A phenylalanine on a β-strand, with a methionine and a leucine nearby, formed a hydrophobic patch on the target, an ASCH domain-containing protein from unclassified Methanocorpusculaceae. The binder was a nanobody, numbered here sequentially along its chain rather than by an antibody scheme. All structures, and every verdict on whether an edit helped, came from computation rather than experiment.

Target sequence: MSKIILPFSQQMQAAIKDGRKCCTSRTHKKGEAGDIFSIDGQLFRITHIIEMYADSVAKELYGAEGFNSPAGFIGWWTANKGKFDPVQVLQVHFFAAVLPVQSVGFVSAAKV

Starting nanobody: EVQLVESGGGLVQAGGSLRLSCVASGIISTVKMKAWYRQPPGNERDWVATIVASITLYADSVKGRFTVSRDNAKNTLYLQMNSLEPEDTATYYCWDNKARIWGQGTLVTVSS

Predicted complex (target, then binder):
Amino acid sequence: MSKIILPFSQQMQAAIKDGRKCCTSRTHKKGEAGDIFSIDGQLFRITHIIEMYADSVAKELYGAEGFNSPAGFIGWWTANKGKFDPVQVLQVHFFAAVLPVQSVGFVSAAKV
Amino acid sequence: EVQLVESGGGLVQAGGSLRLSCVASGIISTVKMKAWYRQPPGNERDWVATIVASITLYADSVKGRFTVSRDNAKNTLYLQMNSLEPEDTATYYCWDNKARIWGQGTLVTVSS
């Protein structure tokens, strides 16, 4: 396993830290399963990398990507990549928190 | 507000099976991803399994032995644990990424 740099926009970094986002789809693999990356001192491990058509990601994984809808994911992709090709094969990197220092800070559901 | 309540833990001999449940209550959830974590005695919380849409993912230590599933009509997440080993002893928690909450946990003790 290696420690890698996996870039995210600030919006996506926030979604990862909040636990809302648990995967990132890229046109190429950015690491391997077992690799660790950091966001603001929090560690995350890539658990799996799988191939999926972009349309399948939009329909099935928009929430795990940090979006509220398939249209939100498609719109973001189009704005950032120029077009959305539904049959483009994407490398979907799933990840999970590793020994998070702040994991107990999520205990209170009453915290707004 | 959302509450998560884990159940189904207990004492079991090595090689045995348990089925854990996590019931979500409160505002009807639009949760896109749910996960199981476990906290072994004296250790930090570790990721176990994730279910997102039709995709299930497992930590290597439980792959082939544990199965995560979901019943959306009952707002319930399940963890079927087979071929249990003493190393599986832990408090098991479910996680709702949208509400950013943990349940209270359910203790699983696997004796040799």

That phenylalanine was the target's Phe94, and at the outset the binder's CDR2 residues Val52, Ile55 and Leu57 lay against it. CDR1 reached the target's Cys22, while CDR3 touched its Asp18, Gly19 and C-terminal tail. Each round edited the parent sequence, meaning the best design up to that point.

The first round paired S54E in CDR2 with N97G in CDR3, and predicted affinity decreased. Ser54 had hydrogen-bonded to the target's Glu60, and Asn97 to the backbone of its Gly19. The variant could not be placed confidently, so like-charge repulsion at Glu60 and the missing amide were only plausible causes.

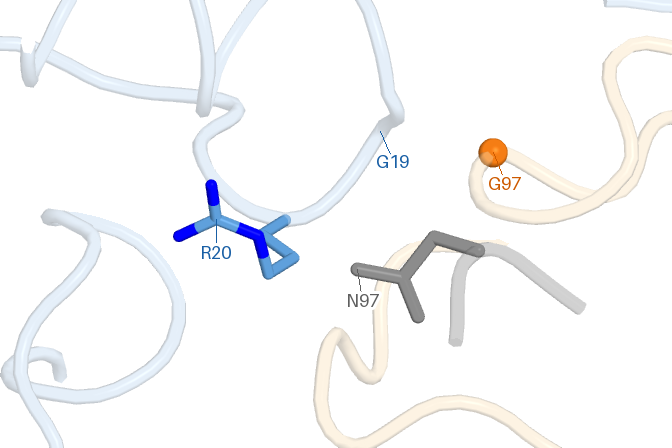
N97G near the target's Gly19 and Arg20, with the old side chain gray, the new one orange and target residues blue. The close-ups each come from a single predicted structure, whose polar contacts are dashed; the text counts only contacts that most of the models share.

V52S and A53H, both in CDR2, also decreased predicted affinity. Val52 had rested on the target's Phe94 and Ala53 on its Glu60. No reliable pose emerged; a polar serine or a bulky histidine may have suited these spots poorly.

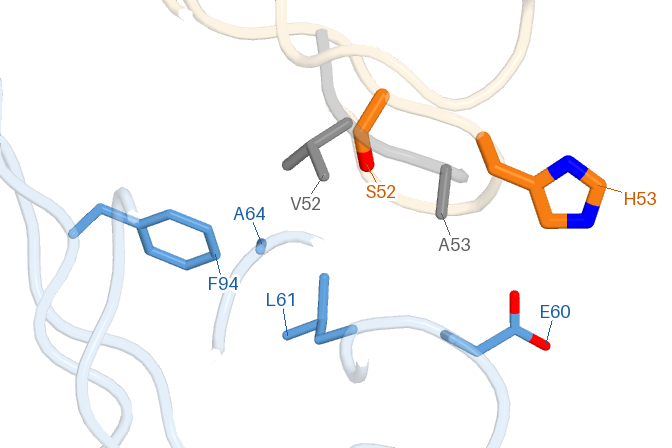
V52S and A53H with the target's Glu60, Leu61, Ala64 and Phe94.

With I55R, predicted affinity decreased and the pose was again uncertain. Ile55 had touched the target's Met52, Leu61 and Phe94, an oily setting that probably disfavored a charge.

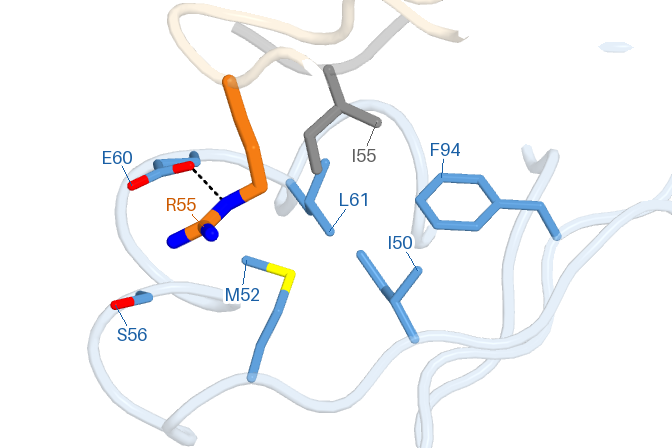
I55R among the target's Ile50, Met52, Leu61 and Phe94.

W95N and R100Q in CDR3 increased predicted affinity, and this variant became the parent sequence. Both old residues had leaned on the target's Phe106, and Arg100 also on Asp18. In the shifted pose, Asn95 had no stable partner and Gln100 only grazed the target, but the binder's Lys34 and Arg45 gained contacts with Cys22 and Leu99, respectively. The benefit may have come from this repositioning.

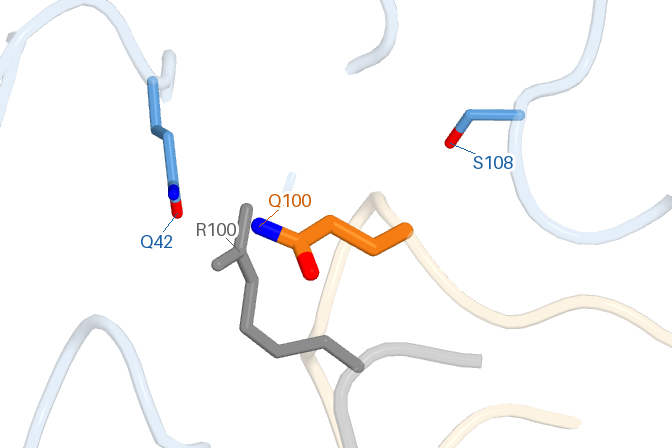
R100Q near the target's Gln42 and Ser108, with the old binder laid onto the new pose.

K98R in CDR3 brought a large increase in predicted affinity and was carried forward. Arginine lay against the target's Asp18 as lysine had, and the binder's Asn97 gained a contact with Ala96. The broader guanidinium group may have fitted better, though so small a change in contacts hardly explained the size of the gain.

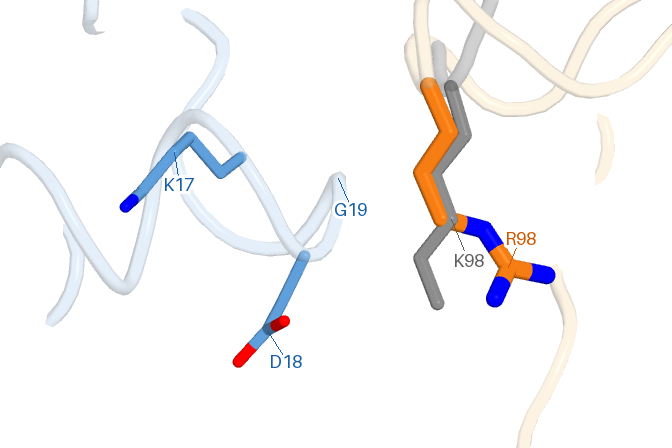
K98R beside the target's Lys17, Asp18 and Gly19.

K32G and K34L in CDR1, together with N95W, increased predicted affinity greatly and gave a new parent sequence. Position 32 had no steady contact before or after, and Leu34 gave up the lysine's hold on the target's Gly19 and Cys22. The restored Trp95 settled on the target's Pro100, a good partner for an aromatic ring.

As the pose moved, the binder's Val31 met Gly63, its Met33 met Cys22, and its framework Asp46 formed a salt bridge with the target's Arg45. A few contacts were lost, including the one to Leu99. No single edit could be credited.

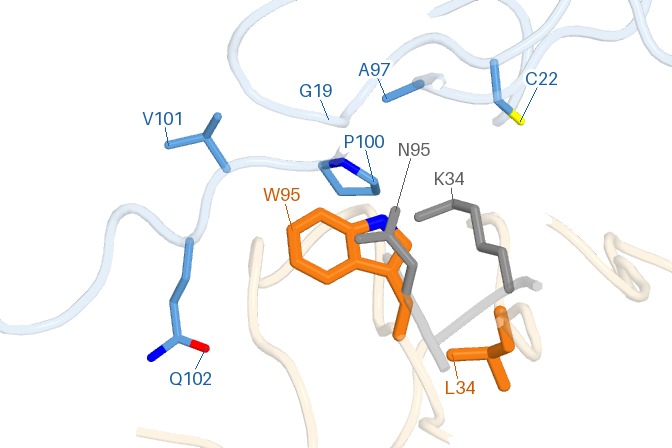
K34L and N95W with the target's Gly19, Cys22, Ala97 and Pro100.

R98Y decreased predicted affinity sharply. In the parent sequence, Arg98 now lay along the target's Arg20 and hydrogen-bonded to the backbone of Gly63. Tyrosine did neither, and the shifted binder lost the salt bridge and a hydrogen bond from its Tyr37 to the Ala97 backbone. Arginine's reach and hydrogen-bond donors seemed to help hold the pose.

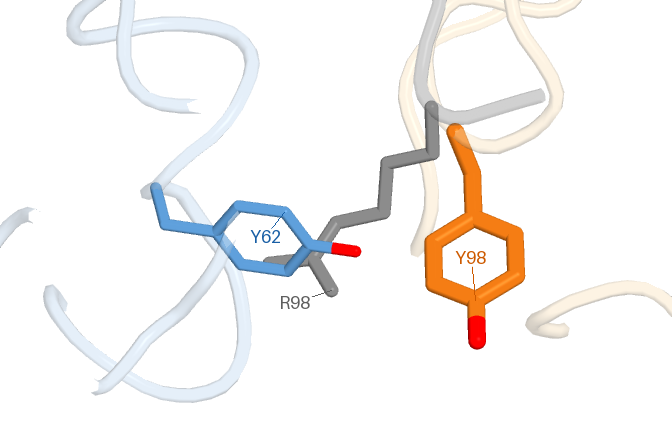
R98Y near the target's Tyr62, with the old binder laid onto the new pose.

I101M in CDR3 left predicted affinity essentially unchanged and was not kept. Ile101 had no steady partner and methionine only brushed the target's Gln102, consistent with a peripheral position.

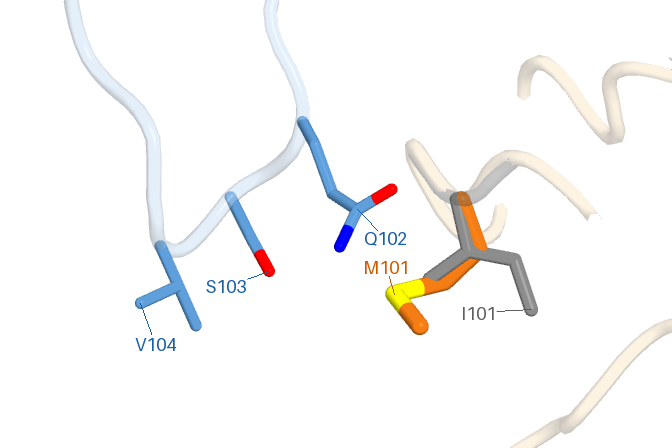
I101M near the target's Gln102, Ser103 and Val104.

A round combining W95D, N97S and R98P produced a large decrease in predicted affinity. Asp95 lost the target's Pro100, Ser97 lost Gly19, and Pro98, unable to donate a hydrogen bond, touched Gly19 instead of Arg20 and Gly63. The binder shifted, and new contacts at its Val31 and Val52 apparently did not offset these losses or Ile55's separation from Phe94.

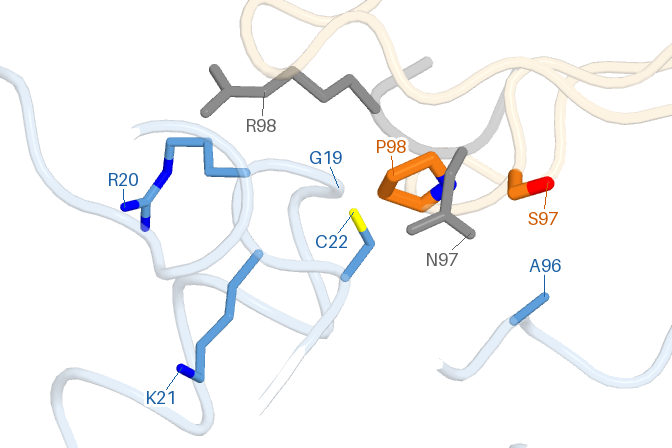
R98P and N97S near the target's Gly19, Arg20 and Cys22, with the old binder laid onto the new pose.

Predicted affinity decreased steeply with M33I and I101W. Ile33 kept the target's Cys22 and added Ala64, while Trp101 reached Lys111. However, the pose moved, costing the Tyr37 hydrogen bond, the salt bridge and Arg98's contact with Arg20. Either edit could have been responsible.

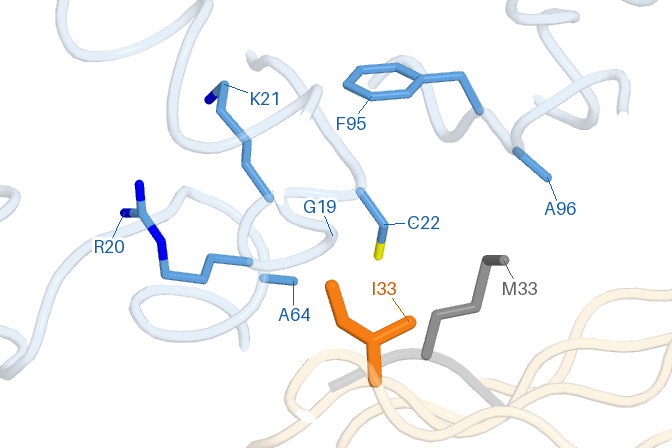
M33I with the target's Cys22, Ala64 and Phe95.

I55M caused a large decrease in predicted affinity. Methionine kept the target's Phe94 but exchanged Met52 and Leu61 for Ile50, and the salt bridge disappeared. An unbranched chain probably filled the patch less well.

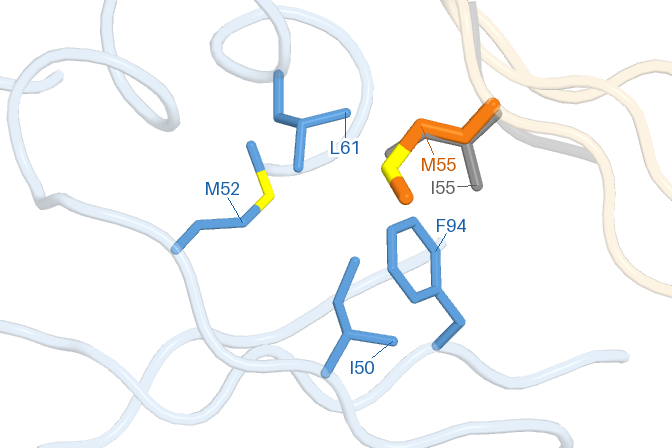
I55M among the target's Ile50, Met52, Leu61 and Phe94.

I28L in CDR1, with A99R and Q100R in CDR3, decreased predicted affinity substantially. Positions 28 and 99 had no steady contacts either way, and Arg100 touched the target's Asp18 as glutamine had. Arg98 lost Arg20, perhaps because three consecutive arginines disturbed the loop.

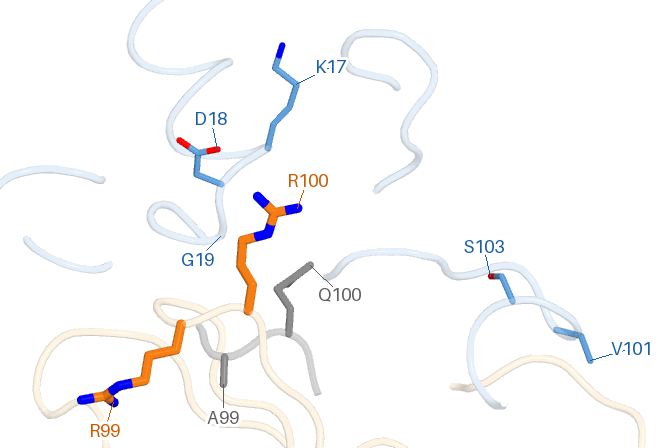
Q100R and A99R near the target's Lys17, Asp18 and Val101.

N97S alone gave a large decrease in predicted affinity. Serine kept the hydrogen bond to the target's Gly19 backbone but no longer nestled against that residue. The binder shifted and lost both the salt bridge and Arg98's bond to Gly63, suggesting that asparagine's size mattered as well as its polarity.

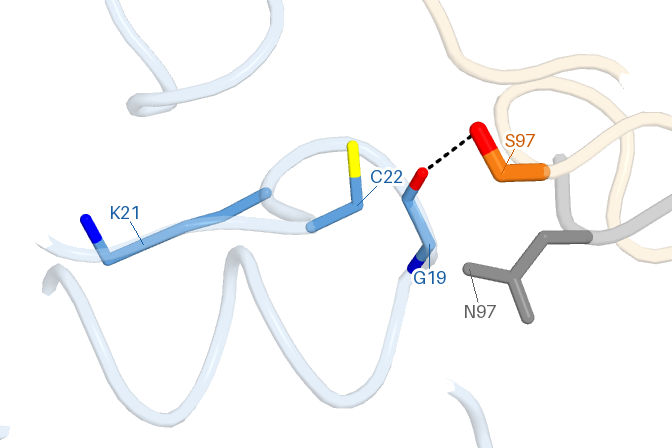
N97S with the target's Gly19, Lys21 and Cys22.

After A99V, predicted affinity decreased greatly. Neither residue had a steady target contact, yet the pose moved and the same two interactions broke. The branched valine may have altered the shape of CDR3.

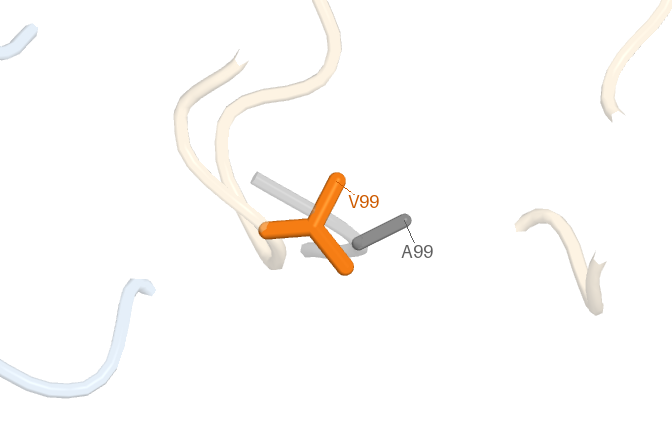
A99V, with no target residue close enough to be drawn.

I55L decreased predicted affinity by a wide margin. Leucine retained the target's Leu61 and Phe94 but missed Met52, and in the shifted pose Arg98 left Arg20. Since the two side chains are isomers, the branching point was the likely difference.

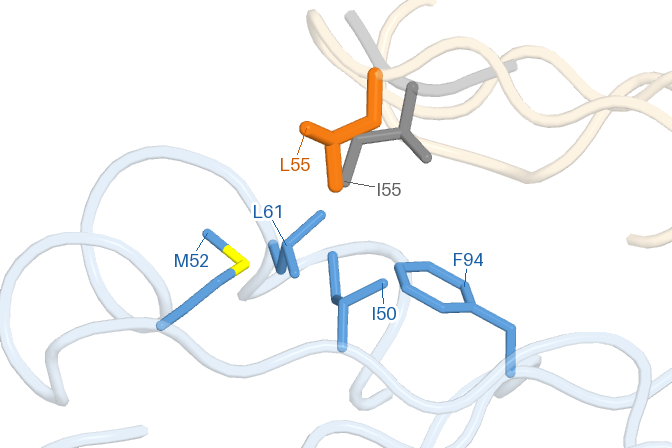
I55L among the target's Ile50, Met52, Leu61 and Phe94.

V52P with R98Y led to a large decrease in predicted affinity. Pro52 touched the target's Leu61 instead of Phe94, and Tyr98 only skimmed Asp18 and Gly19. The repositioned binder gained contacts through Tyr37 and Trp95 but lost the Tyr37 hydrogen bond, the salt bridge and Ile55's contact with Phe94. R98Y had been costly alone, so proline's share was unclear.

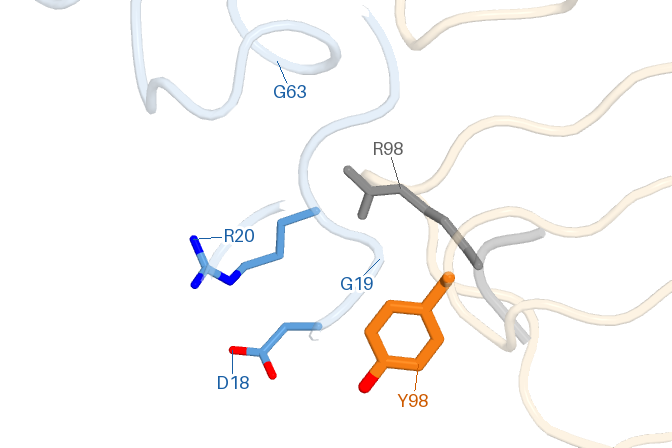
R98Y near the target's Asp18, Gly19, Arg20 and Gly63.

M33K decreased predicted affinity heavily. Met33 had lain against the target's Cys22, and with lysine no trustworthy pose was found, possibly because a charge was unwelcome at this nonpolar contact.

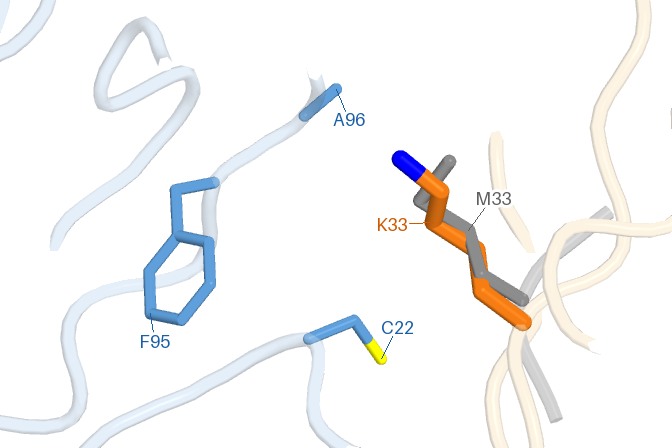
M33K with the target's Cys22, Phe95 and Ala96.

The best design was the one from the sixth round, which differed from the start by K32G, K34L, K98R and R100Q. Its predicted affinity was far higher than the starting nanobody's, and its interface was modelled with confidence.

Final nanobody: EVQLVESGGGLVQAGGSLRLSCVASGIISTVGMLAWYRQPPGNERDWVATIVASITLYADSVKGRFTVSRDNAKNTLYLQMNSLEPEDTATYYCWDNRAQIWGQGTLVTVSS

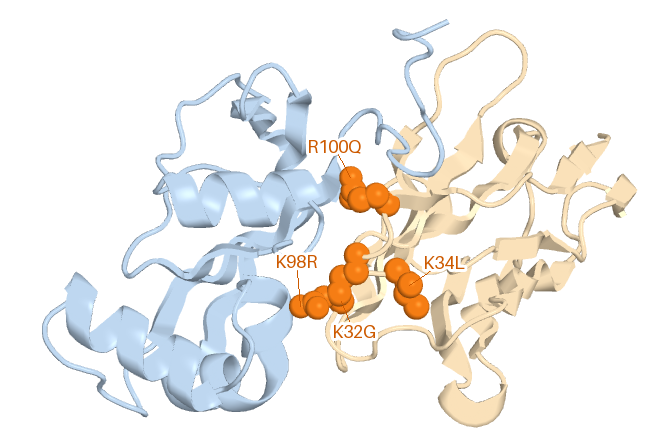
The final complex, with the target pale blue, the binder pale orange and side chains that differ from the start as orange spheres.

Overall, the predictions favored a closely fitted hydrophobic CDR2, with the binder's Ile55 on the target's Met52, Leu61 and Phe94, supported by Val52 and Leu57. In CDR3 they favored Asn97 against Gly19, Arg98 reaching Arg20 and the Gly63 backbone, and a small alanine at 99. In CDR1, nonpolar Met33 on Cys22 was preferred to lysine.

The best model also placed the binder's Trp95 and Trp102 on Pro100, Trp47 on Thr47, His48 and Ala96, Ser54 at Glu60, Tyr37 at the Ala97 backbone and Asp46 opposite the target's Arg45, though none of these was tested alone. The predictions argued against charge at binder positions 33 and 55, tyrosine at 98, and even mild substitutions at 55, 97 or 99. New contacts generally did not pay when they came at the expense of this arrangement.